# Designing a nanobody against Kurthia MutT

The target is the DNA mismatch repair protein MutT from Kurthia.

Target sequence: MHKRSAIILIEQGCVALIKRVKNGRRYYTFPGGKVEEDETVEAAAKREAFEELGLVVAIGNCLITVPYDGTQYYYYATRQSGIFGQGTGEEFVDMRAEDTYEAVWMPLQALRQHDIIPIEVVEKVLEQEGLYET

Starting nanobody, numbered sequentially along the chain: QVQLVESGGGLVQAGGSLRLSCAASGFTFRDVIMAWYRQAPGKEREWVAAIVIRDGTIRYADSVKGRFTISRDNAKNTVYLQMNSLKPEDTAVYYCNVYPLTDISPTGQYWGQGTQVTVSA

All structures and outcomes here are computed predictions, not measurements.

## 1. Asp103→Ser

What does Asp103→Ser in the nanobody's CDR3 do to predicted binding? It strengthens it greatly, and this variant becomes the working design. Both residues hydrogen-bond to the target's Lys46 through their backbone, so the contacts do not explain the gain. Shedding a negative charge near a surface with many acidic residues may help.

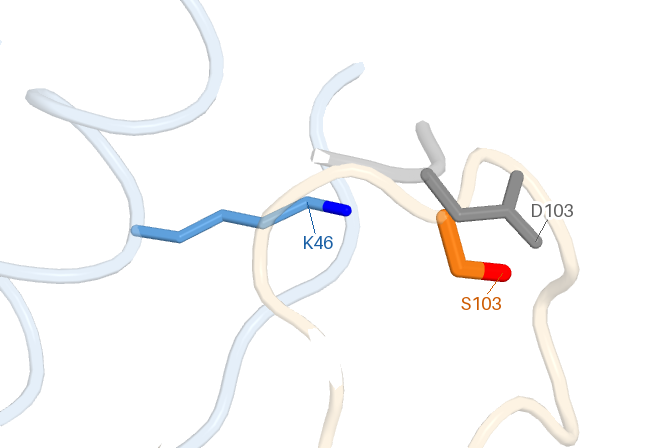
Asp103→Ser beside the target's Lys46, with the old side chain in gray, the new one in orange and target residues in blue. Only one of the repeated predictions is pictured each time, with dashes for its possible hydrogen bonds; the description keeps to bonds found in a majority of the models.

## 2. Ile104→Pro

Should Ile104→Pro be avoided? Not necessarily; it is predicted to be neutral, and the working design keeps isoleucine. This CDR3 residue only grazes the target's Lys46, and proline makes no lasting contact, so there seems to be little to lose.

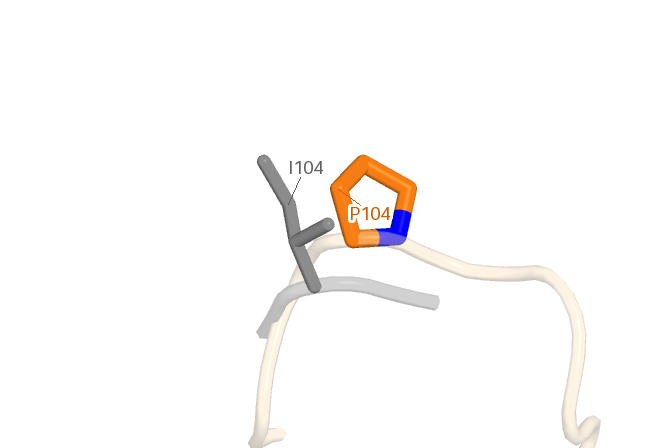
Ile104→Pro, with no target residue near enough to draw.

## 3. Thr102→Gln

Does Thr102→Gln bring about stronger binding than that of the working design? No, predicted binding weakens, and the mutation is dropped. Threonine has no stable contact from this CDR3 position, and the longer glutamine merely brushes the target's Ala43. Meanwhile, neighboring Ser103 loses its backbone hydrogen bond to the target's Lys46, suggesting an unfavorable shift in the loop.

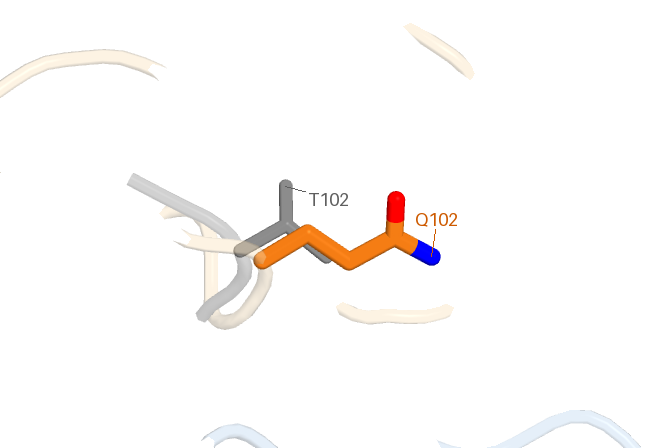
Thr102→Gln, with no target residue within drawing range.

## 4. Arg59→Ser, Leu101→Gly and Gln109→Asn

Do Arg59→Ser, Leu101→Gly and Gln109→Asn together weaken predicted binding? Yes, severely, and the variant cannot be placed reliably on the target. In the working design, CDR2's Arg59 lies against the target's Phe50, Gly87 and Thr88 and hydrogen-bonds to the backbone of Glu51 and Gly87. In CDR3, Leu101 rests on the target's Ala43, Lys46 and Arg47, while Gln109 hydrogen-bonds to its Ser81. Shorter side chains probably cannot reach these partners, but the blame cannot be divided. All three originals stay.

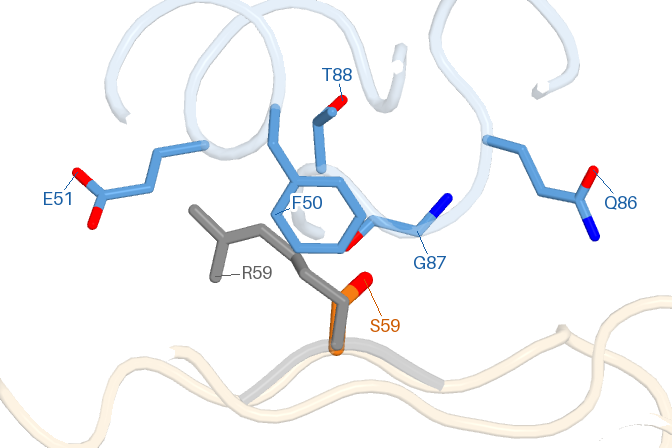
Arg59→Ser, with the variant laid onto the earlier design's pose, near the target's Phe50, Glu51, Gly87 and Thr88.

## 5. Asp55→Ser, Arg59→Asn and Ser103→Asn

Do Asp55→Ser, Arg59→Asn and Ser103→Asn help, hurt or make no difference? They hurt predicted binding badly, leaving no trustworthy model of the complex, and are discarded. The mutations remove the salt bridge from CDR2's Asp55 to the target's Arg47, shorten the well-connected Arg59 and enlarge Ser103. Replacing Arg59 is common to this variant and the previous one, which makes it a suspect without isolating it.

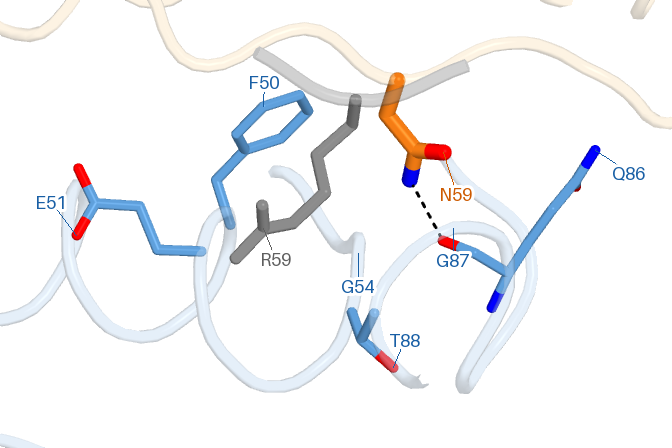
Arg59→Asn near the target's Phe50, Glu51, Gln86, Gly87 and Thr88.

## 6. Arg54→His

Is predicted binding preserved, improved or reduced following Arg54→His? It is sharply reduced, with no dependable binding position, so arginine stays. From CDR2, Arg54 reaches an acidic target loop, forming a salt bridge with Glu39 and hydrogen bonds to the backbone of Glu37 and Asp38. Histidine is shorter and mostly uncharged at neutral pH, so it probably supplies neither the reach nor the charge.

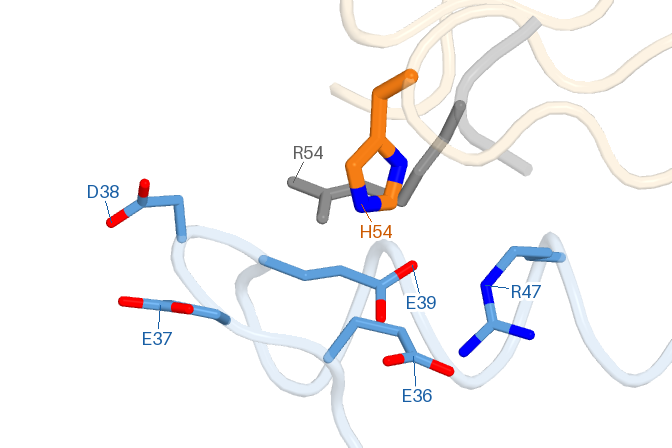
Arg54→His beside the target's Glu36, Glu37, Asp38, Glu39 and Arg47.

## 7. Arg54→Pro

What does Arg54→Pro do to predicted binding? It weakens it drastically, again leaving the placement uncertain, and is rejected. Proline offers the target's acidic loop no charge or hydrogen-bond donor, and it may also distort CDR2. With two very different replacements faring poorly, the loss of arginine's long, positive side chain is the simplest explanation.

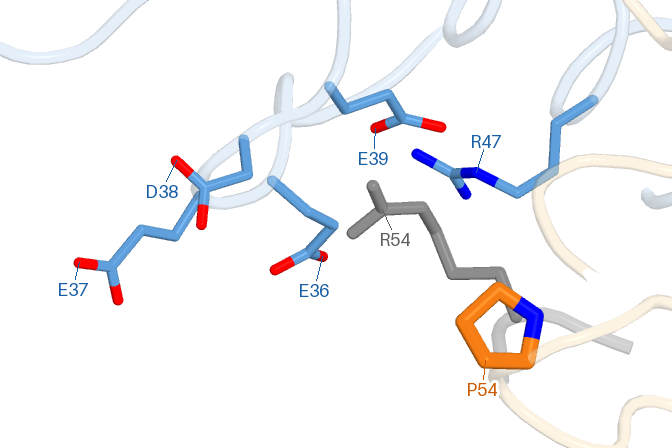
Arg54→Pro, with the variant superimposed on the earlier design's pose, near the target's Glu36 to Glu39 and Arg47.

## 8. Thr57→Lys, Arg59→His and Tyr99→Leu

Should the combination of Thr57→Lys, Arg59→His and Tyr99→Leu be avoided? Yes, predicted binding drops, and the working design stands. In CDR2, Lys57 trades threonine's hydrogen bond to the target's Glu51 for salt bridges with Glu51 and Glu91. His59 keeps much of arginine's packing but loses the bond to the target's Glu51 backbone. In CDR3, Leu99 still meets the target's Val56 but lacks tyrosine's bond to the Val57 backbone. The new charge pairs apparently do not make up for the losses.

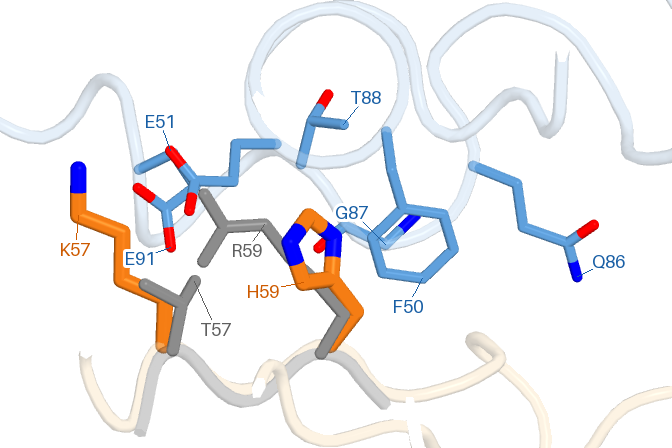
Arg59→His and Thr57→Lys near the target's Phe50, Glu51, Gly87 and Glu91.

## 9. Val52→Leu

Does Val52→Leu bring about stronger binding than that of the working design? Yes, stronger binding is predicted, and the mutation is carried forward. Valine in CDR2 already sits against the target's Arg47 and Phe50; leucine keeps those contacts and extends to Glu51, probably covering this helix more fully.

The surroundings adjust too. The nanobody's Ile33 reaches the target's Val56, framework Tyr37 hydrogen-bonds to its Ser81, and framework Trp47 moves from its Gln86 to Ser81. The nanobody's Asp31 no longer sits close to the like-charged target Glu39, although Arg54 gives up its bond to the target's Glu37 backbone.

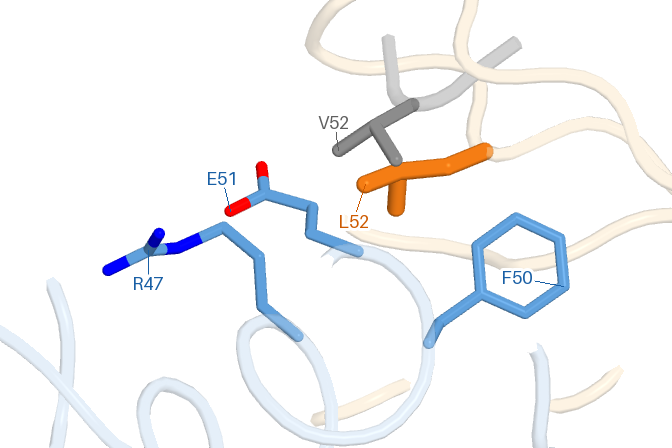
Val52→Leu against the target's Arg47, Phe50 and Glu51.

## 10. Thr57→Val, Ile58→Pro and Leu101→Phe

Do Thr57→Val, Ile58→Pro and Leu101→Phe weaken predicted binding? Yes, by a wide margin, and none is kept. The CDR2 contacts change little: position 57 still meets the target's Phe50, and position 58 still skims its Gln86. Phe101, however, loses leucine's contact with the target's Arg47 and its backbone bond to Lys46. The nanobody's Tyr99 and Ser103 also lose their hydrogen bonds to the target. The bulky ring may unseat CDR3, though proline could equally strain CDR2.

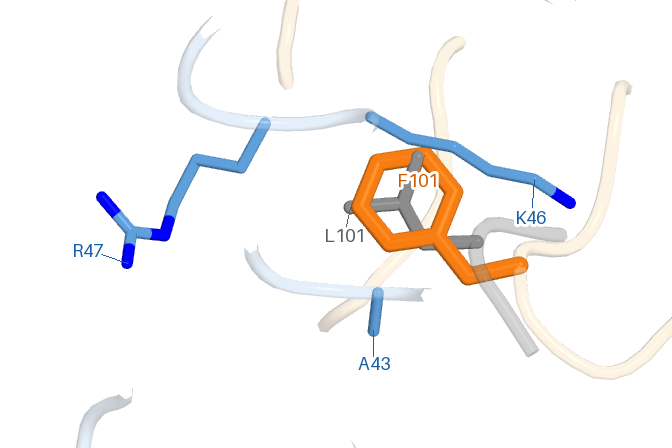
Leu101→Phe beside the target's Ala43, Lys46 and Arg47.

## 11. Tyr99→Leu, Ile104→Leu and Gln109→Arg

How do the CDR3 mutations Tyr99→Leu, Ile104→Leu and Gln109→Arg rate: helpful, harmful or neutral? They are predicted to be very harmful and are set aside. Tyr99 lies across the target's Lys46, Val56 and Val57 and hydrogen-bonds to the Val57 backbone, whereas leucine only grazes Val56. Position 104 stays out of contact, Arg109 makes only glancing contacts, and Leu101 loses its backbone bond to the target's Lys46. Losing tyrosine's ring and hydroxyl is a likely cause, though it is not tested alone.

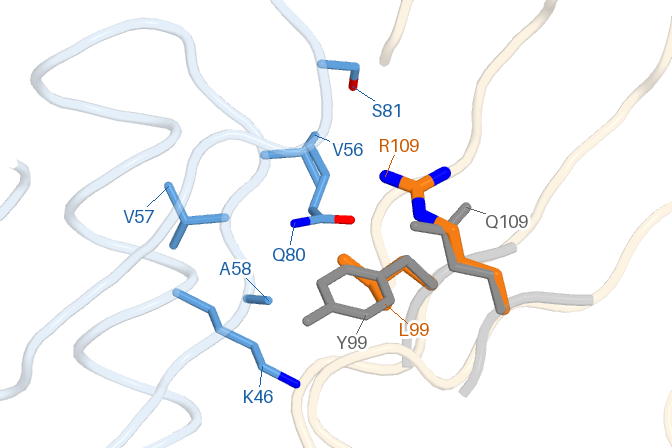
Tyr99→Leu and Gln109→Arg near the target's Lys46, Val56, Val57, Gln80 and Ser81.

## 12. Leu101→Lys

Is predicted binding preserved, improved or reduced following Leu101→Lys? It is greatly reduced, so leucine remains. Leucine nestles against the target's Ala43 and the hydrocarbon stems of Lys46 and Arg47; lysine holds no lasting contact. The nanobody's Tyr99 also slips off the target's Val56 and Val57, and Ser103 loses its bond to the target's Lys46. The site seems to need a well-fitting nonpolar group, and a positive charge beside two basic residues is probably an added penalty.

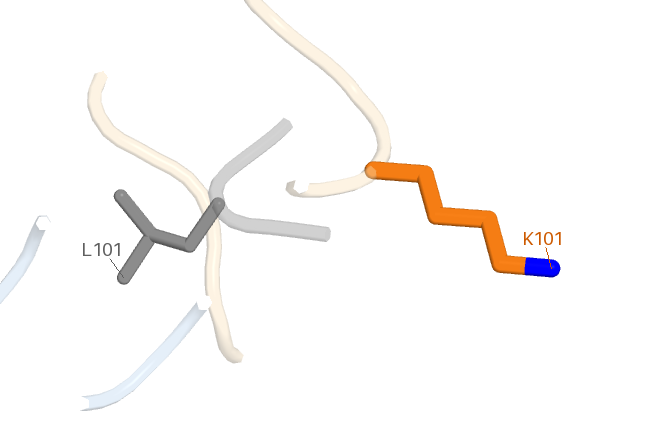
Leu101→Lys, with the old binder laid onto the new pose and no target residue close enough to show.

## 13. Ile33→Thr

What does Ile33→Thr do to predicted binding? It weakens it greatly and is not adopted. From CDR1, Ile33 presses against the target's hydrophobic Phe50 and Val56. With the smaller, polar threonine, the nanobody is modelled in a different pose, where this residue just brushes the target's Gln113 and His114. Isoleucine's nonpolar contact therefore appears to help fix where the nanobody sits.

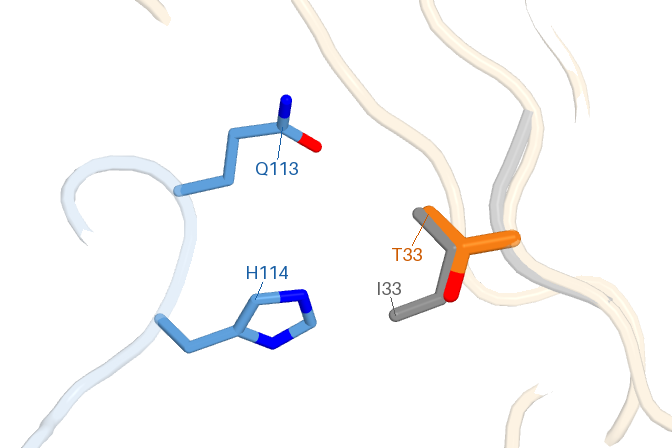
Ile33→Thr near the target's Gln113 and His114, with the old binder laid onto the new pose.

## 14. Asp55→Ser, Pro106→Arg and Thr107→Asn

Should Asp55→Ser, Pro106→Arg and Thr107→Asn be avoided? No, together they boost predicted binding, and this variant becomes the working design. By now Asp55 has no salt bridge and sits near the target's like-charged Glu51, a likely repulsion that serine removes.

In CDR3, two residues with no stable contacts join the interface. Arg106 forms a salt bridge with the target's Glu42, lies against Ile59 and Gly60, and hydrogen-bonds to the Gly60 backbone. Its own backbone bonds to the target's Lys46, while Ser103 lets go. Asn107 rests on the target's Ala58 and hydrogen-bonds to the Ile59 backbone. The wider interface plausibly explains the gain, but no single mutation can be credited.

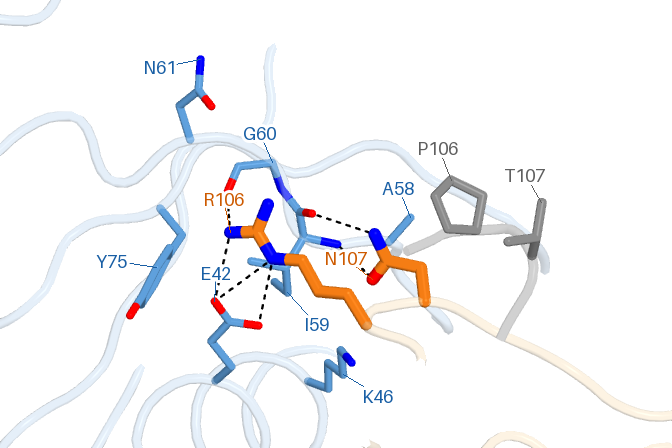
Pro106→Arg and Thr107→Asn near the target's Glu42, Lys46, Ala58, Ile59 and Gly60, with the old binder laid onto the new pose.

## 15. Arg30→Asp, Thr57→Ser and Leu101→Ile

Do Arg30→Asp, Thr57→Ser and Leu101→Ile bring about stronger binding than that of the working design? No, predicted binding weakens greatly, and all are dropped. Reversing the charge at position 30 in CDR1 removes a salt bridge to the target's Asp38. Ser57 retains threonine's contact with the target's Phe50. Ile101 loses leucine's hold on the target's Ala43, Lys46 and Arg47, although neighboring Pro100 now meets Lys46. Side-chain shape may matter at 101, but the charge reversal could also account for the decline.

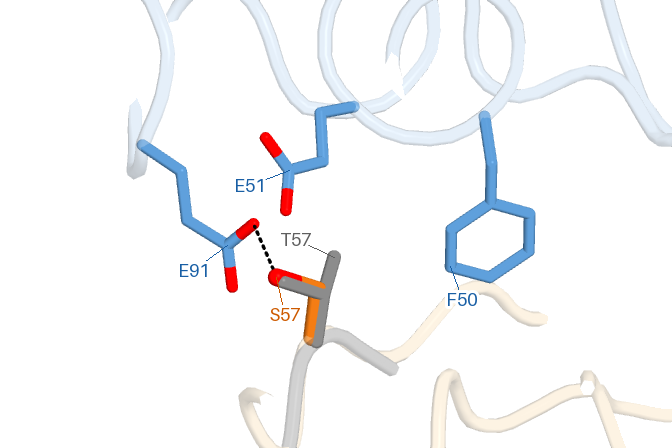
Thr57→Ser near the target's Phe50, Glu51 and Glu91.

## 16. Thr102→Arg, Asn107→Thr and Gln109→Glu

Do Thr102→Arg, Asn107→Thr and Gln109→Glu weaken predicted binding? Yes, they do, and the working design is unchanged. Arg102 gains a hydrogen bond to the target's Asp38 backbone, but Thr107 loses asparagine's contacts with the target's Ala58 and Ile59, and Glu109 loses glutamine's faint ones. Arg106 also parts from the target's Glu42, Lys46 and Ile59. Loosening this end of CDR3 seems to outweigh the gains, which include an Arg54 salt bridge to the target's Glu36.

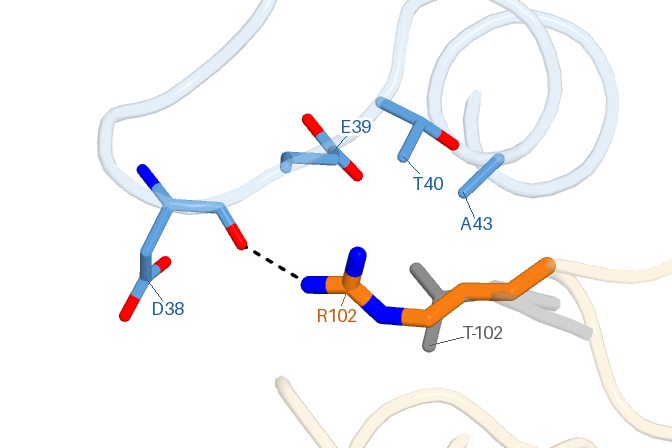
Thr102→Arg near the target's Asp38, Glu39, Thr40 and Ala43.

## 17. Arg30→Tyr, Leu101→Tyr and Arg106→Tyr

Do Arg30→Tyr, Leu101→Tyr and Arg106→Tyr help, hurt or make no difference? They hurt predicted binding severely, yield no reliable complex and are rejected. Tyrosine cannot replace the salt bridges that the two arginines make with the target's Asp38 and Glu42, and its ring may fit poorly in Leu101's place. Any of these could be responsible.

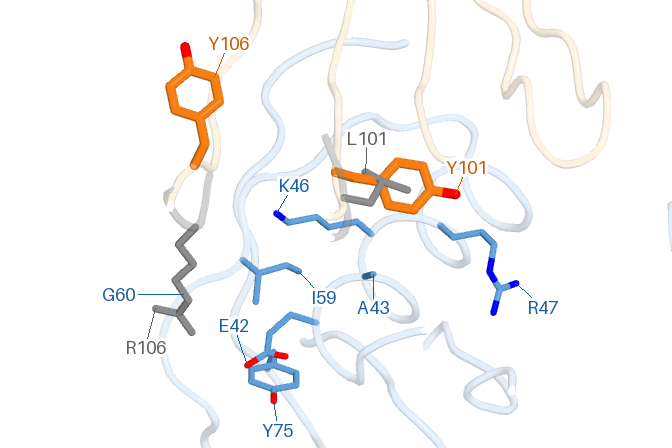
Leu101→Tyr and Arg106→Tyr near the target's Glu42, Ala43, Lys46, Arg47, Ile59 and Gly60.

## 18. Ile51→Val, Arg54→Gly and Ser55→Gln

Is predicted binding preserved, improved or reduced following Ile51→Val, Arg54→Gly and Ser55→Gln in CDR2? It is much reduced, and the mutations are not kept. Positions 51 and 55 make only light contacts before and after. Gly54 loses arginine's salt bridge, now with the target's Asp38, and makes no stable contact in its place. This is the likeliest cause, given the histidine and proline results.

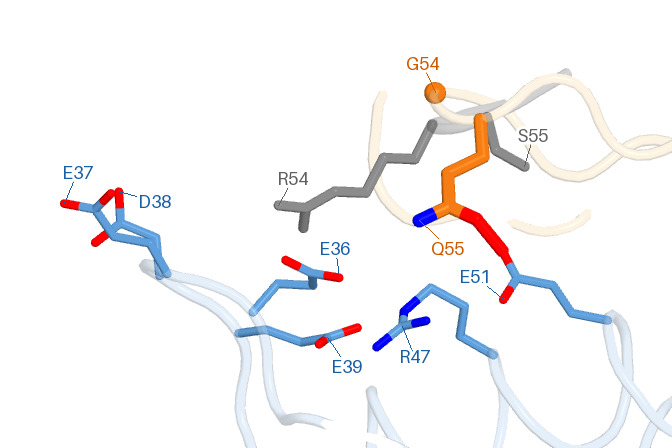
Arg54→Gly and Ser55→Gln near the target's Glu36 to Glu39, Arg47 and Glu51.

## The best design and what this target wants

Variant 14 is the best overall, carrying Val52→Leu, Asp55→Ser, Asp103→Ser, Pro106→Arg and Thr107→Asn. Its interface is modelled with confidence, and it is predicted to bind far better than the starting nanobody.

Final sequence: QVQLVESGGGLVQAGGSLRLSCAASGFTFRDVIMAWYRQAPGKEREWVAAILIRSGTIRYADSVKGRFTISRDNAKNTVYLQMNSLKPEDTAVYYCNVYPLTSISRNGQYWGQGTQVTVSA

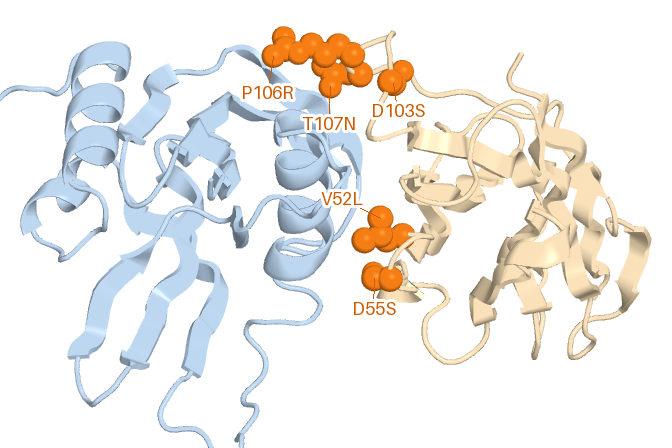
The whole final complex, with the target in pale blue, the nanobody in pale orange and side chains that differ from the start as orange spheres.

The predictions favor a closely fitted nonpolar center. The nanobody's Ile33 and Leu52 cover the target's Phe50, while Leu101 fits against the target's Ala43, Lys46 and Arg47. Framework Tyr37 and Trp47 add support at the target's Ser81.

Around that center, they favor arginines facing acidic residues: Arg54 and Arg30 at the target's Asp38, and Arg106 at its Glu42. They also favor side chains that hydrogen-bond to exposed target backbone, as Arg59 does at Phe50 and Glu51, Tyr99 at Val57, and Asn107 at Ile59. Neutral serine is preferred to aspartate at nanobody position 103, and perhaps at 55. Of these preferences, those at 33, 52, 54, 101 and 103 rest on single mutations; the others are inferred from contacts and combined changes.

The predictions argue against replacing Arg54, making position 33 smaller and polar, putting a positive charge at 101 or lengthening Thr102. They also discourage gaining a new contact at the expense of CDR3's existing hydrogen bonds and packing.